The target is a bacterial single-stranded DNA-binding protein.

Target sequence: MNSVSLTGYLVANIESTEKGFVNFLLIAPRSASPGGTPRTDAIPCSCSGSEAAFAKAYLKKGSNIKVTGSIRVYGKEWCVNVNKISIGT

Starting nanobody, numbered sequentially along the chain: EVQLVESGGGLVQPGGSLRLSCAASGFTISDYLMSWVRQAPGKGLEWVSYIFEPLNMINYADSVKGRFTISRDNSKNTLYLQMNSLRAEDTASYYCARGFVLDGDPGVWGQGTLVTVSS

A model of the two together, with the target as the first chain:
């Protein structure tokens, strides 16, 4: 099984697309240490088809979303290949 | 050893242009999300731009969109930031980073290069 579920937010509008794909960076907050600096992970996401159309139409800077999908690897890099986007908490 | 070395900073007049360079060693920049961040004197970190080549992702902070351009030369393993129409508020130390840096969560980054925009 190759499955991942993440929640996070966008720091920028959807700016670039590539031949039927919409790509974005999901910022996933981590638990902060008491008194420490908040930490985040920056998760590259890619979607196509109906999810790409949804992302382009509705996602913007500041959107809080949940994504479910799978990890896709190319060489030393990876992204989440998104199956489903849900807006909100 | 993984290193990032920024250069190209200096004093420039408002409306001027500068090109920053970030030479990487110990890893291949095209394999990673790469970013520029800046820190104005006495202020916190502000992300400026990022590039993730595998997905052709390039984005900019609203404060620099339309004026700054991130790019890379993979044959030189070097990241660039072209800064046009510079303003006094662009005065900061500029750092390149491997990964996305927000709110003081530093990954691999360099020592920085100072850009001063002043008459």
């Amino acid at each position: 099984m190759n499955s991942v579920s993440l929640t996070g937010y966008l720091v920028a509008n959807i700016e670039s697309t590539e031949k039927g794909f919409v790509n974005f960076l999901l910022i996933a907050p981590r638990s902060a240490s008491p008194g420490g600096t908040p930490r985040t992970d920056a998760i590259p996401c890619s979607c196509s088809g109906s999810e790409a159309a949804f992302a382009k139409a509705y996602l913007k800077k500041g959107s809080n979303i949940k994504v479910t999908g799978s990890i896709r690897v190319y060489g030393k890099e990876w992204c989440v290949n998104v199956n489903k986007i849900s807006i909100g908490t | 050893e993984v290193q990032l070395v920024e250069s190209g900073g200096g004093l420039v007049q408002p409306g001027g242009s500068l090109r920053l360079s970030c030479a990487a060693s110990g890893f291949t920049i095209s394999d990673y999300l790469m970013s520029w961040v800046r820190q104005a004197p006495g202020k916190g970190l502000e992300w400026v731009s990022y590039i993730f080549e595998p997905l052709n992702m390039i984005n900019y902070a609203d404060s620099v969109k339309g004026r700054f351009t991130i790019s890379r030369d993979n044959s030189k393993n070097t990241l660039y930031l072209q800064m046009n129409s510079l303003r006094a508020e662009d005065t900061a130390s500029y750092y390149c980073a491997r990964g996305f840096v927000l709110d003081g969560d530093p990954g691999v980054w360099g020592q920085g290069t100072l850009v001063t925009v002043s008459s």

All structures and changes in binding described here are computed predictions, not measurements.

## Candidate 1: Positions 100 and 102

Phe100Ile and Leu102Phe, both in the binder's CDR3 loop, are together predicted to diminish binding. In the parent, here the starting design, Phe100 rests on a hydrophobic patch formed by target Val11, Leu25, Ile27 and Ala42, while Leu102 only grazes target Tyr9, Ile27 and Thr40. The candidate cannot be placed reliably, so its contacts are unknown. Isoleucine may cover the patch less well than a broad ring, but either substitution could be responsible.

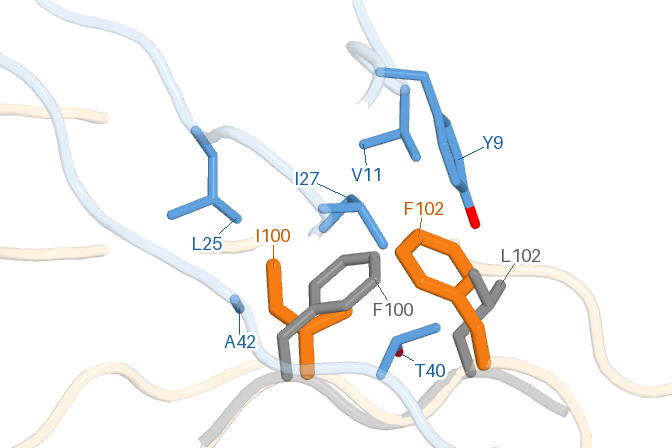
Phe100Ile and Leu102Phe, with old side chains in gray, new ones in orange, and target Tyr9, Val11, Leu25, Ile27, Thr40 and Ala42 in blue. Each close-up shows one of several predicted models, with close polar atoms joined by dashes; the discussion ignores those that don't recur across predictions.

## Candidate 2: Positions 31 and 104

Asp31Lys with Gly104Trp leaves predicted binding essentially unchanged. In CDR1, Asp31 brushes target Lys76 and Glu77, whereas the new lysine lies against Lys76; binder Leu55 also picks up target Tyr74. Like charges may offset whatever the lysine gains by packing. Neither glycine nor tryptophan at 104 keeps contact with the target, and the parent is retained.

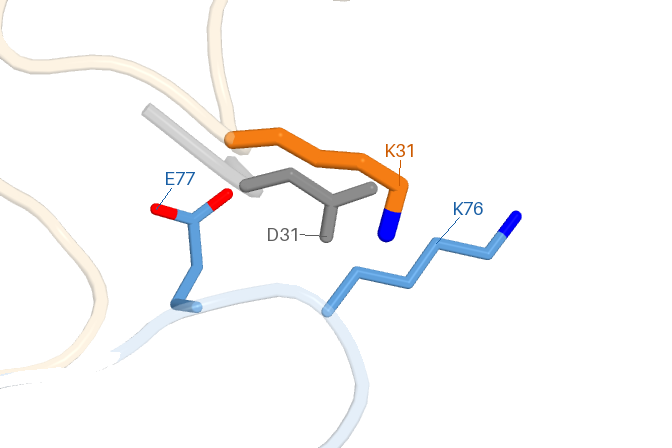
Asp31Lys beside target Lys76 and Glu77.

## Candidate 3: Positions 100 and 103

The predicted effect of Phe100Leu with Asp103Arg is negative. The parent's Asp103 hardly reaches target Thr37 and Pro38, so it has little contact to lose, while Phe100 covers the hydrophobic patch. No dependable pose emerges for the candidate. Loss of the ring is again a plausible cause, although the charge reversal may contribute.

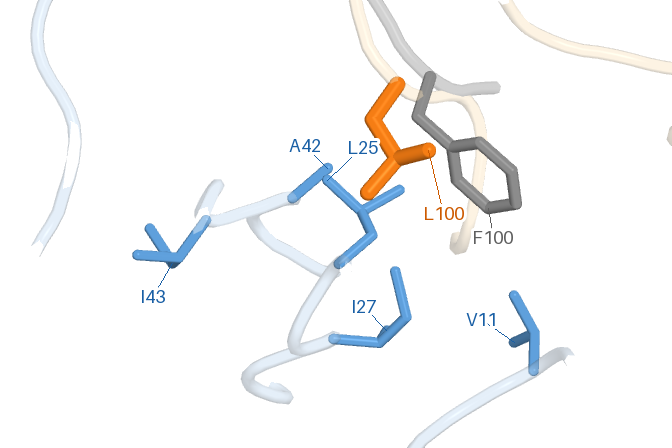
Phe100Leu overlaid on the parent's pose, among target Val11, Leu25, Ile27 and Ala42.

## Candidate 4: Positions 55 and 102

With Leu55Arg and Leu102Phe, predicted binding is weaker. The parent's Leu55, in CDR2, nestles among target Asn23, Pro44, Ser46 and Cys79, and its backbone hydrogen-bonds to Asn23. A long, charged arginine is probably costly to enclose there. The candidate's placement is uncertain, however, and it shares Leu102Phe with the first candidate, so that substitution is also suspect.

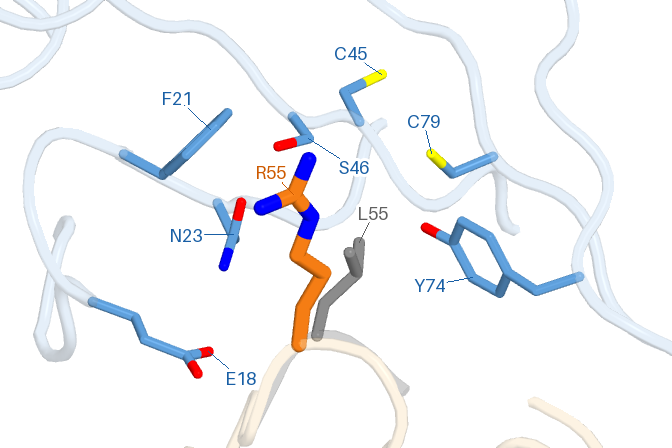
Leu55Arg overlaid on the parent's pose, near target Asn23, Ser46, Tyr74 and Cys79.

## Candidate 5: Positions 31 and 57

Asp31Tyr with Met57Leu is predicted to boost binding. Leu57 lies against target Asn23, Phe24 and Leu25, as methionine does, and Tyr31 only skims target Glu77. Nearby, binder Asn59 gains a hydrogen bond to the backbone of target Asn13. The less flexible leucine may fill the same space at a lower entropic cost, and removing an acid near Glu77 may ease repulsion; the two contributions cannot be separated. This candidate becomes the parent.

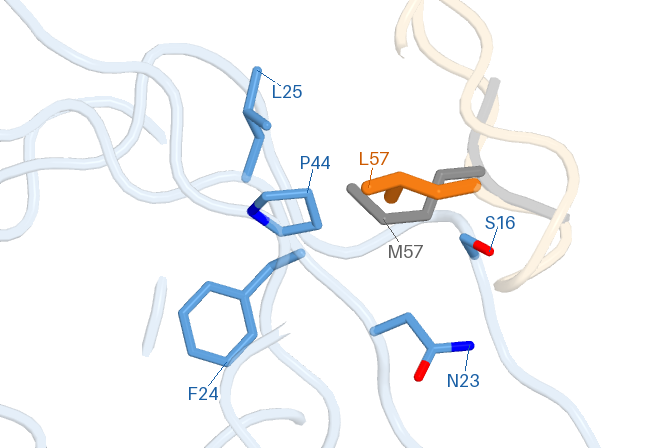
Met57Leu against target Asn23, Phe24 and Leu25.

## Candidate 6: Positions 58 and 59

Ile58Leu and Asn59Phe make predicted binding much weaker. The parent's Ile58 has only glancing contact with target Glu15, but Asn59 sits against target Ala12 and Glu15 and bonds to the Asn13 backbone. A phenyl side chain cannot form that hydrogen bond and needs more room. Asn59Phe is therefore the likelier cause, though there is no trustworthy pose to confirm it.

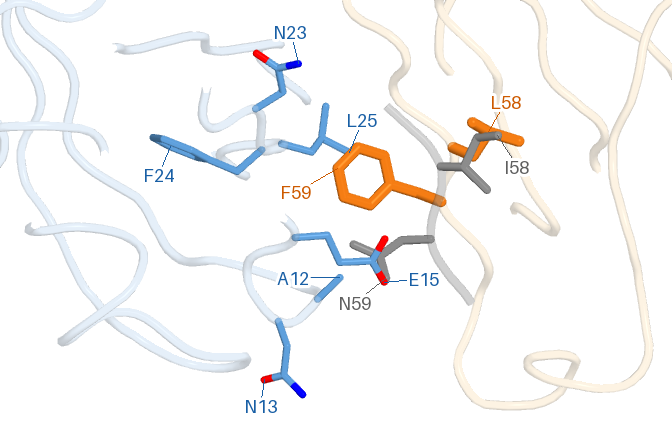
Ile58Leu and Asn59Phe near target Ala12, Asn13 and Glu15.

## Candidate 7: Positions 50 and 55

Tyr50Glu with Leu55Ile has a strongly negative predicted effect. In the parent, Tyr50 leans on target Leu25, and Leu55 fills its niche, which now includes target Tyr74. The candidate's own contacts are unresolved. Glutamate would bring a charge against a nonpolar side chain, and isoleucine, branching closer to the backbone, might disturb the hydrogen bond to target Asn23.

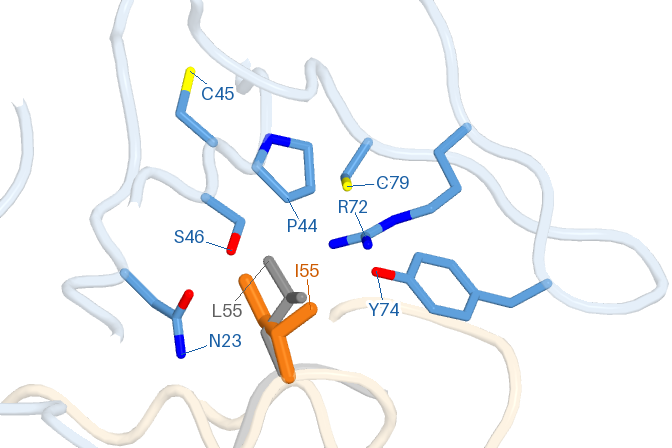
Leu55Ile overlaid on the parent's pose, among target Asn23, Pro44, Ser46, Tyr74 and Cys79.

## Candidate 8: Positions 57 and 100

The reversion Leu57Met, combined with Phe100Leu, is predicted to diminish binding. Met57 keeps target Asn23, Phe24 and Leu25 and adds Ser16, and binder Asn56 gains packing against target Glu18. Leu100, however, scarcely reaches the patch that phenylalanine covers. Added contacts with polar residues apparently do not repay the loosened hydrophobic packing, and the reversion may carry its own cost.

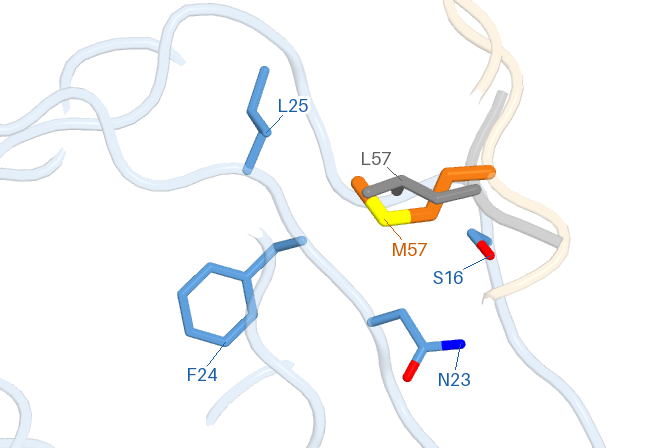
Leu57Met beside target Ser16, Asn23, Phe24 and Leu25.

## Candidate 9: Positions 33 and 54

After Leu33Phe and Pro54Leu, predicted binding is far weaker. The parent's Leu33 meets target Leu25, and its Pro54 rests on target Tyr74; the candidate has no well-defined placement. Phenylalanine may crowd the other binder side chains gathered around Leu25, while losing proline may relax the CDR2 turn that presents Leu55.

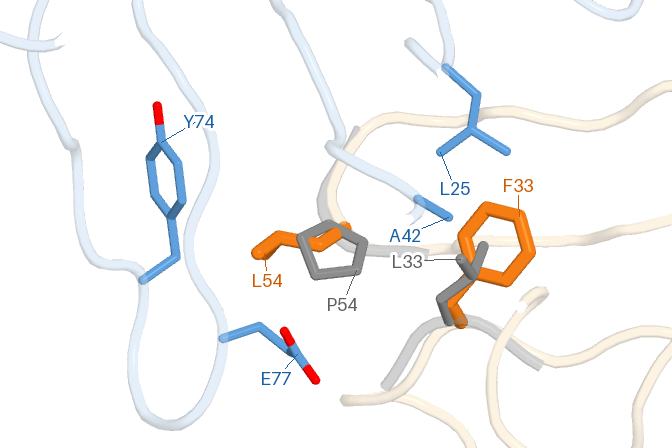
Leu33Phe and Pro54Leu with target Leu25, Ala42, Tyr74 and Glu77.

## Candidate 10: Positions 32 and 102

For Tyr32Lys with Leu102Val, the predicted effect is positive. Where Tyr32 only brushes target Glu77, Lys32 lies along it and forms a salt bridge. Val102, although smaller than leucine, keeps the contact with target Ile27 and adds target Tyr9. Charge pairing and a closer fit could each help, and together they appear to outweigh the loss of a salt bridge between binder Asp105 and target Arg39. Both substitutions pass into the new parent.

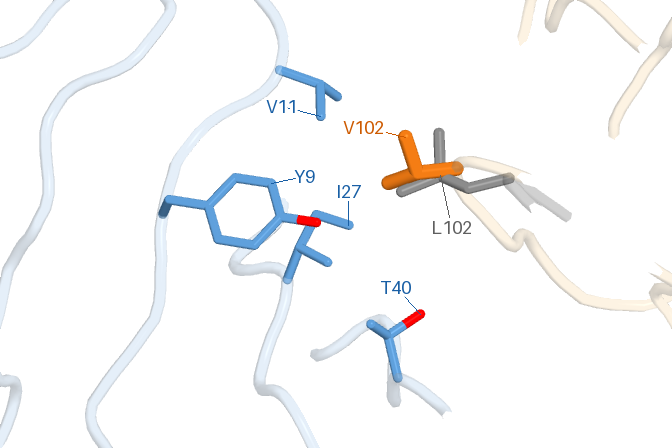
Leu102Val near target Tyr9, Val11, Ile27 and Thr40.

## Candidate 11: Positions 54 and 57

Pro54Tyr and Leu57Asn are predicted to diminish binding sharply. Tyr54 still meets target Tyr74. Asn57 touches target Asn23 and hydrogen-bonds to its backbone, but gives up leucine's contacts with target Phe24 and Leu25. Elsewhere, binder Leu55 loses target Pro44 and Ser46, and binder Lys32 no longer packs against target Glu77. A new hydrogen bond seems a poor exchange for packing lost across the site.

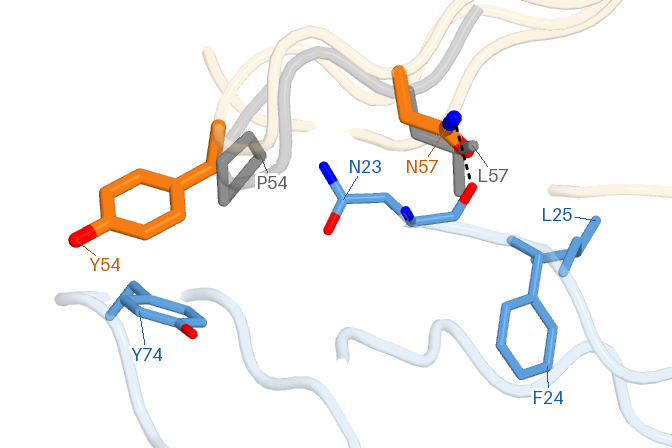
Pro54Tyr and Leu57Asn with target Asn23, Phe24, Leu25 and Tyr74.

## Candidate 12: Positions 33 and 57

Leu33Met with Leu57Lys gives much weaker predicted binding. Both of the parent's leucines touch target Leu25, and Leu57 also covers target Asn23 and Phe24. Without a reliable pose, the explanation rests on chemistry: lysine would place a charge on a largely nonpolar surface. Methionine is the milder change, but its share is unknown.

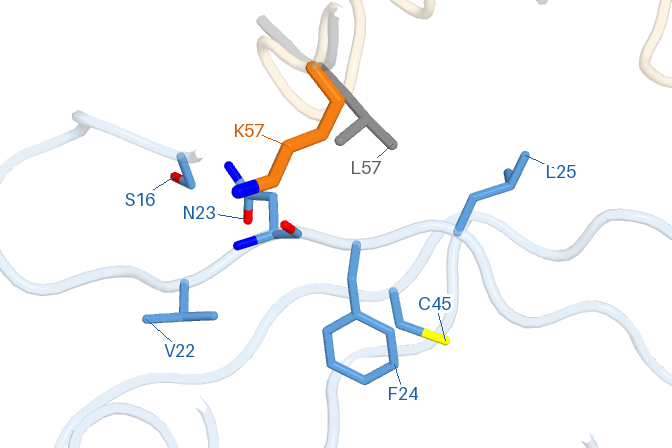
Leu57Lys overlaid on the parent's pose, near target Ser16, Asn23, Phe24 and Leu25.

## Candidate 13: Positions 31 and 100

Tyr31Thr and Phe100Thr together have a negative predicted effect. Thr31 lies against target Glu77, as Tyr31 does in this parent. Thr100 retains only a faint touch on target Ala42 and leaves Val11, Leu25 and Ile27. Binder Val101 gains contact with target Leu25, while binder Val102 loses target Tyr9. Threonine is probably too small and polar to stand in for the ring.

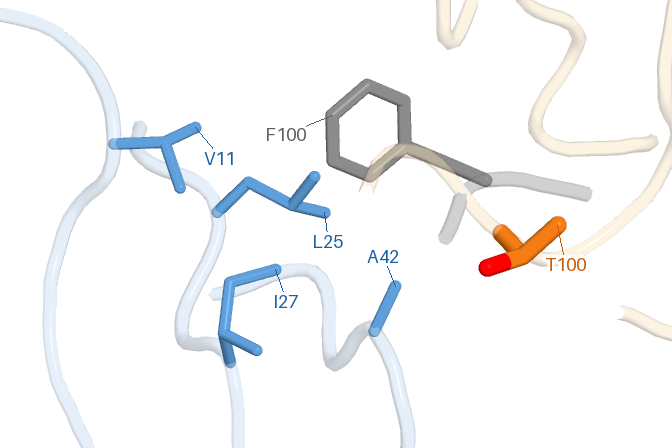
Phe100Thr facing target Val11, Leu25, Ile27 and Ala42.

## Candidate 14: Positions 50 and 58

Tyr50Phe with Ile58Leu is predicted to boost binding. Phe50 keeps tyrosine's contact with target Leu25, and Leu58 loses isoleucine's marginal contact with target Glu15, so the contacts alone do not explain the gain. Shedding a hydroxyl may make the ring easier to bury. The tolerance of Leu58 here also points to Asn59Phe as the liability in candidate 6. This candidate is carried forward as the parent.

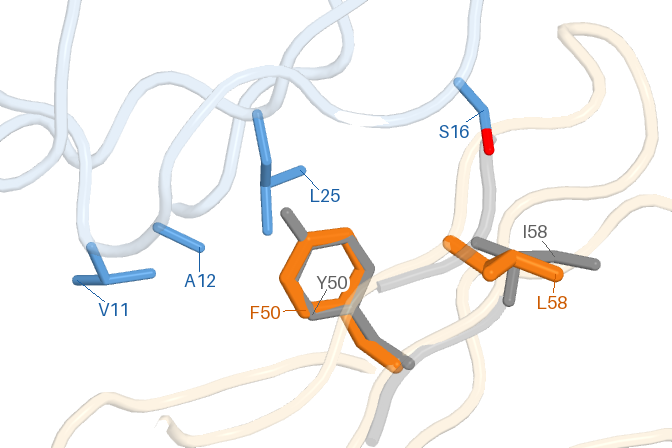
Tyr50Phe and Ile58Leu with target Val11, Ala12, Ser16 and Leu25.

## Candidate 15: Positions 55 and 103

With Leu55Met and Asp103Leu, the predicted effect is strongly negative. The parent's Asp103 has no lasting contact with the target, whereas Leu55 is closely surrounded in its niche. The candidate cannot be positioned with confidence. The niche may require leucine's shape as well as its hydrophobicity, although replacing the acid at 103 could also alter CDR3.

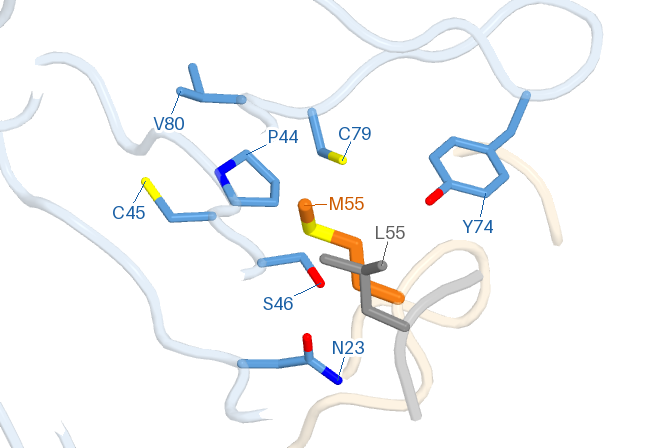
Leu55Met overlaid on the parent's pose, among target Asn23, Pro44, Ser46, Tyr74 and Cys79.

## Candidate 16: Positions 29 and 103

Ile29Leu and Asp103Glu make no appreciable difference to predicted binding. Neither binder position engages the target steadily, before or after, and each substitution preserves the character of its side chain. The parent stands.

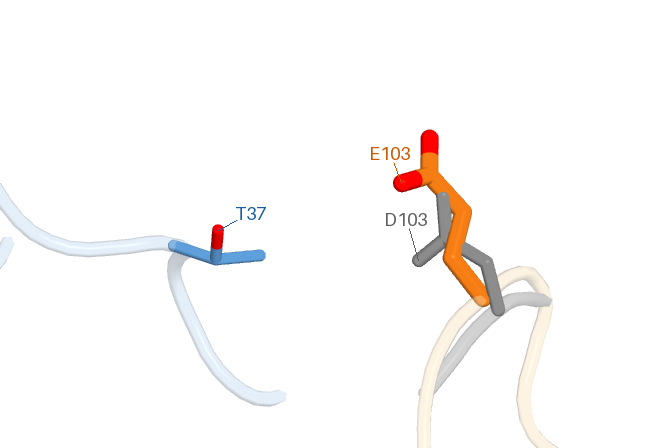
Asp103Glu with target Thr37.

## What the target favors

The best design is candidate 14, which carries Asp31Tyr, Tyr32Lys, Tyr50Phe, Met57Leu, Ile58Leu and Leu102Val. Its predicted binding is far stronger than that of the starting nanobody, and its interface is modelled with moderate confidence.

Final sequence: EVQLVESGGGLVQPGGSLRLSCAASGFTISYKLMSWVRQAPGKGLEWVSFIFEPLNLLNYADSVKGRFTISRDNSKNTLYLQMNSLRAEDTASYYCARGFVVDGDPGVWGQGTLVTVSS

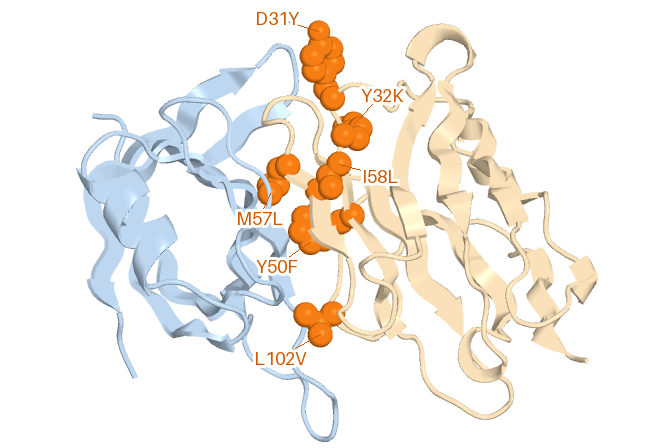
The final complex, with the target in pale blue, the binder in pale orange and the side chains that differ from the start as orange spheres.

The predictions favor a binder that covers the target's exposed strands with well-fitted nonpolar side chains. Binder Leu33, Phe50, Leu57 and Phe100 converge on target Leu25, and the ring at 100 extends over target Val11, Ile27 and Ala42. Beside them, binder Trp47 meets target Val11, and the compact Val102 meets target Tyr9 and Ile27. In CDR2, Phe52 and Pro54 rest on target Pro44 and Tyr74, respectively, while Leu55 fills the adjoining niche and bonds through its backbone to target Asn23.

Around this core, the predictions favor complementary polar groups. Binder Lys32, Asp62 and Lys65 pair with target Glu77, Lys61 and Glu15, respectively. Binder Asn56 hydrogen-bonds to target Glu18, and binder Asn59 to the backbone of target Asn13.

The changes to avoid in the binder appear to be a smaller, nonaromatic residue at 100, a charge at 50, a polar or charged residue at 57, a bulky ring at 33 or 59, and replacement of Pro54 or Leu55, even by a close relative of leucine. Because the substitutions come in pairs, these assignments are inferences, best supported at positions 55 and 100, where several different replacements all accompany weaker predicted binding.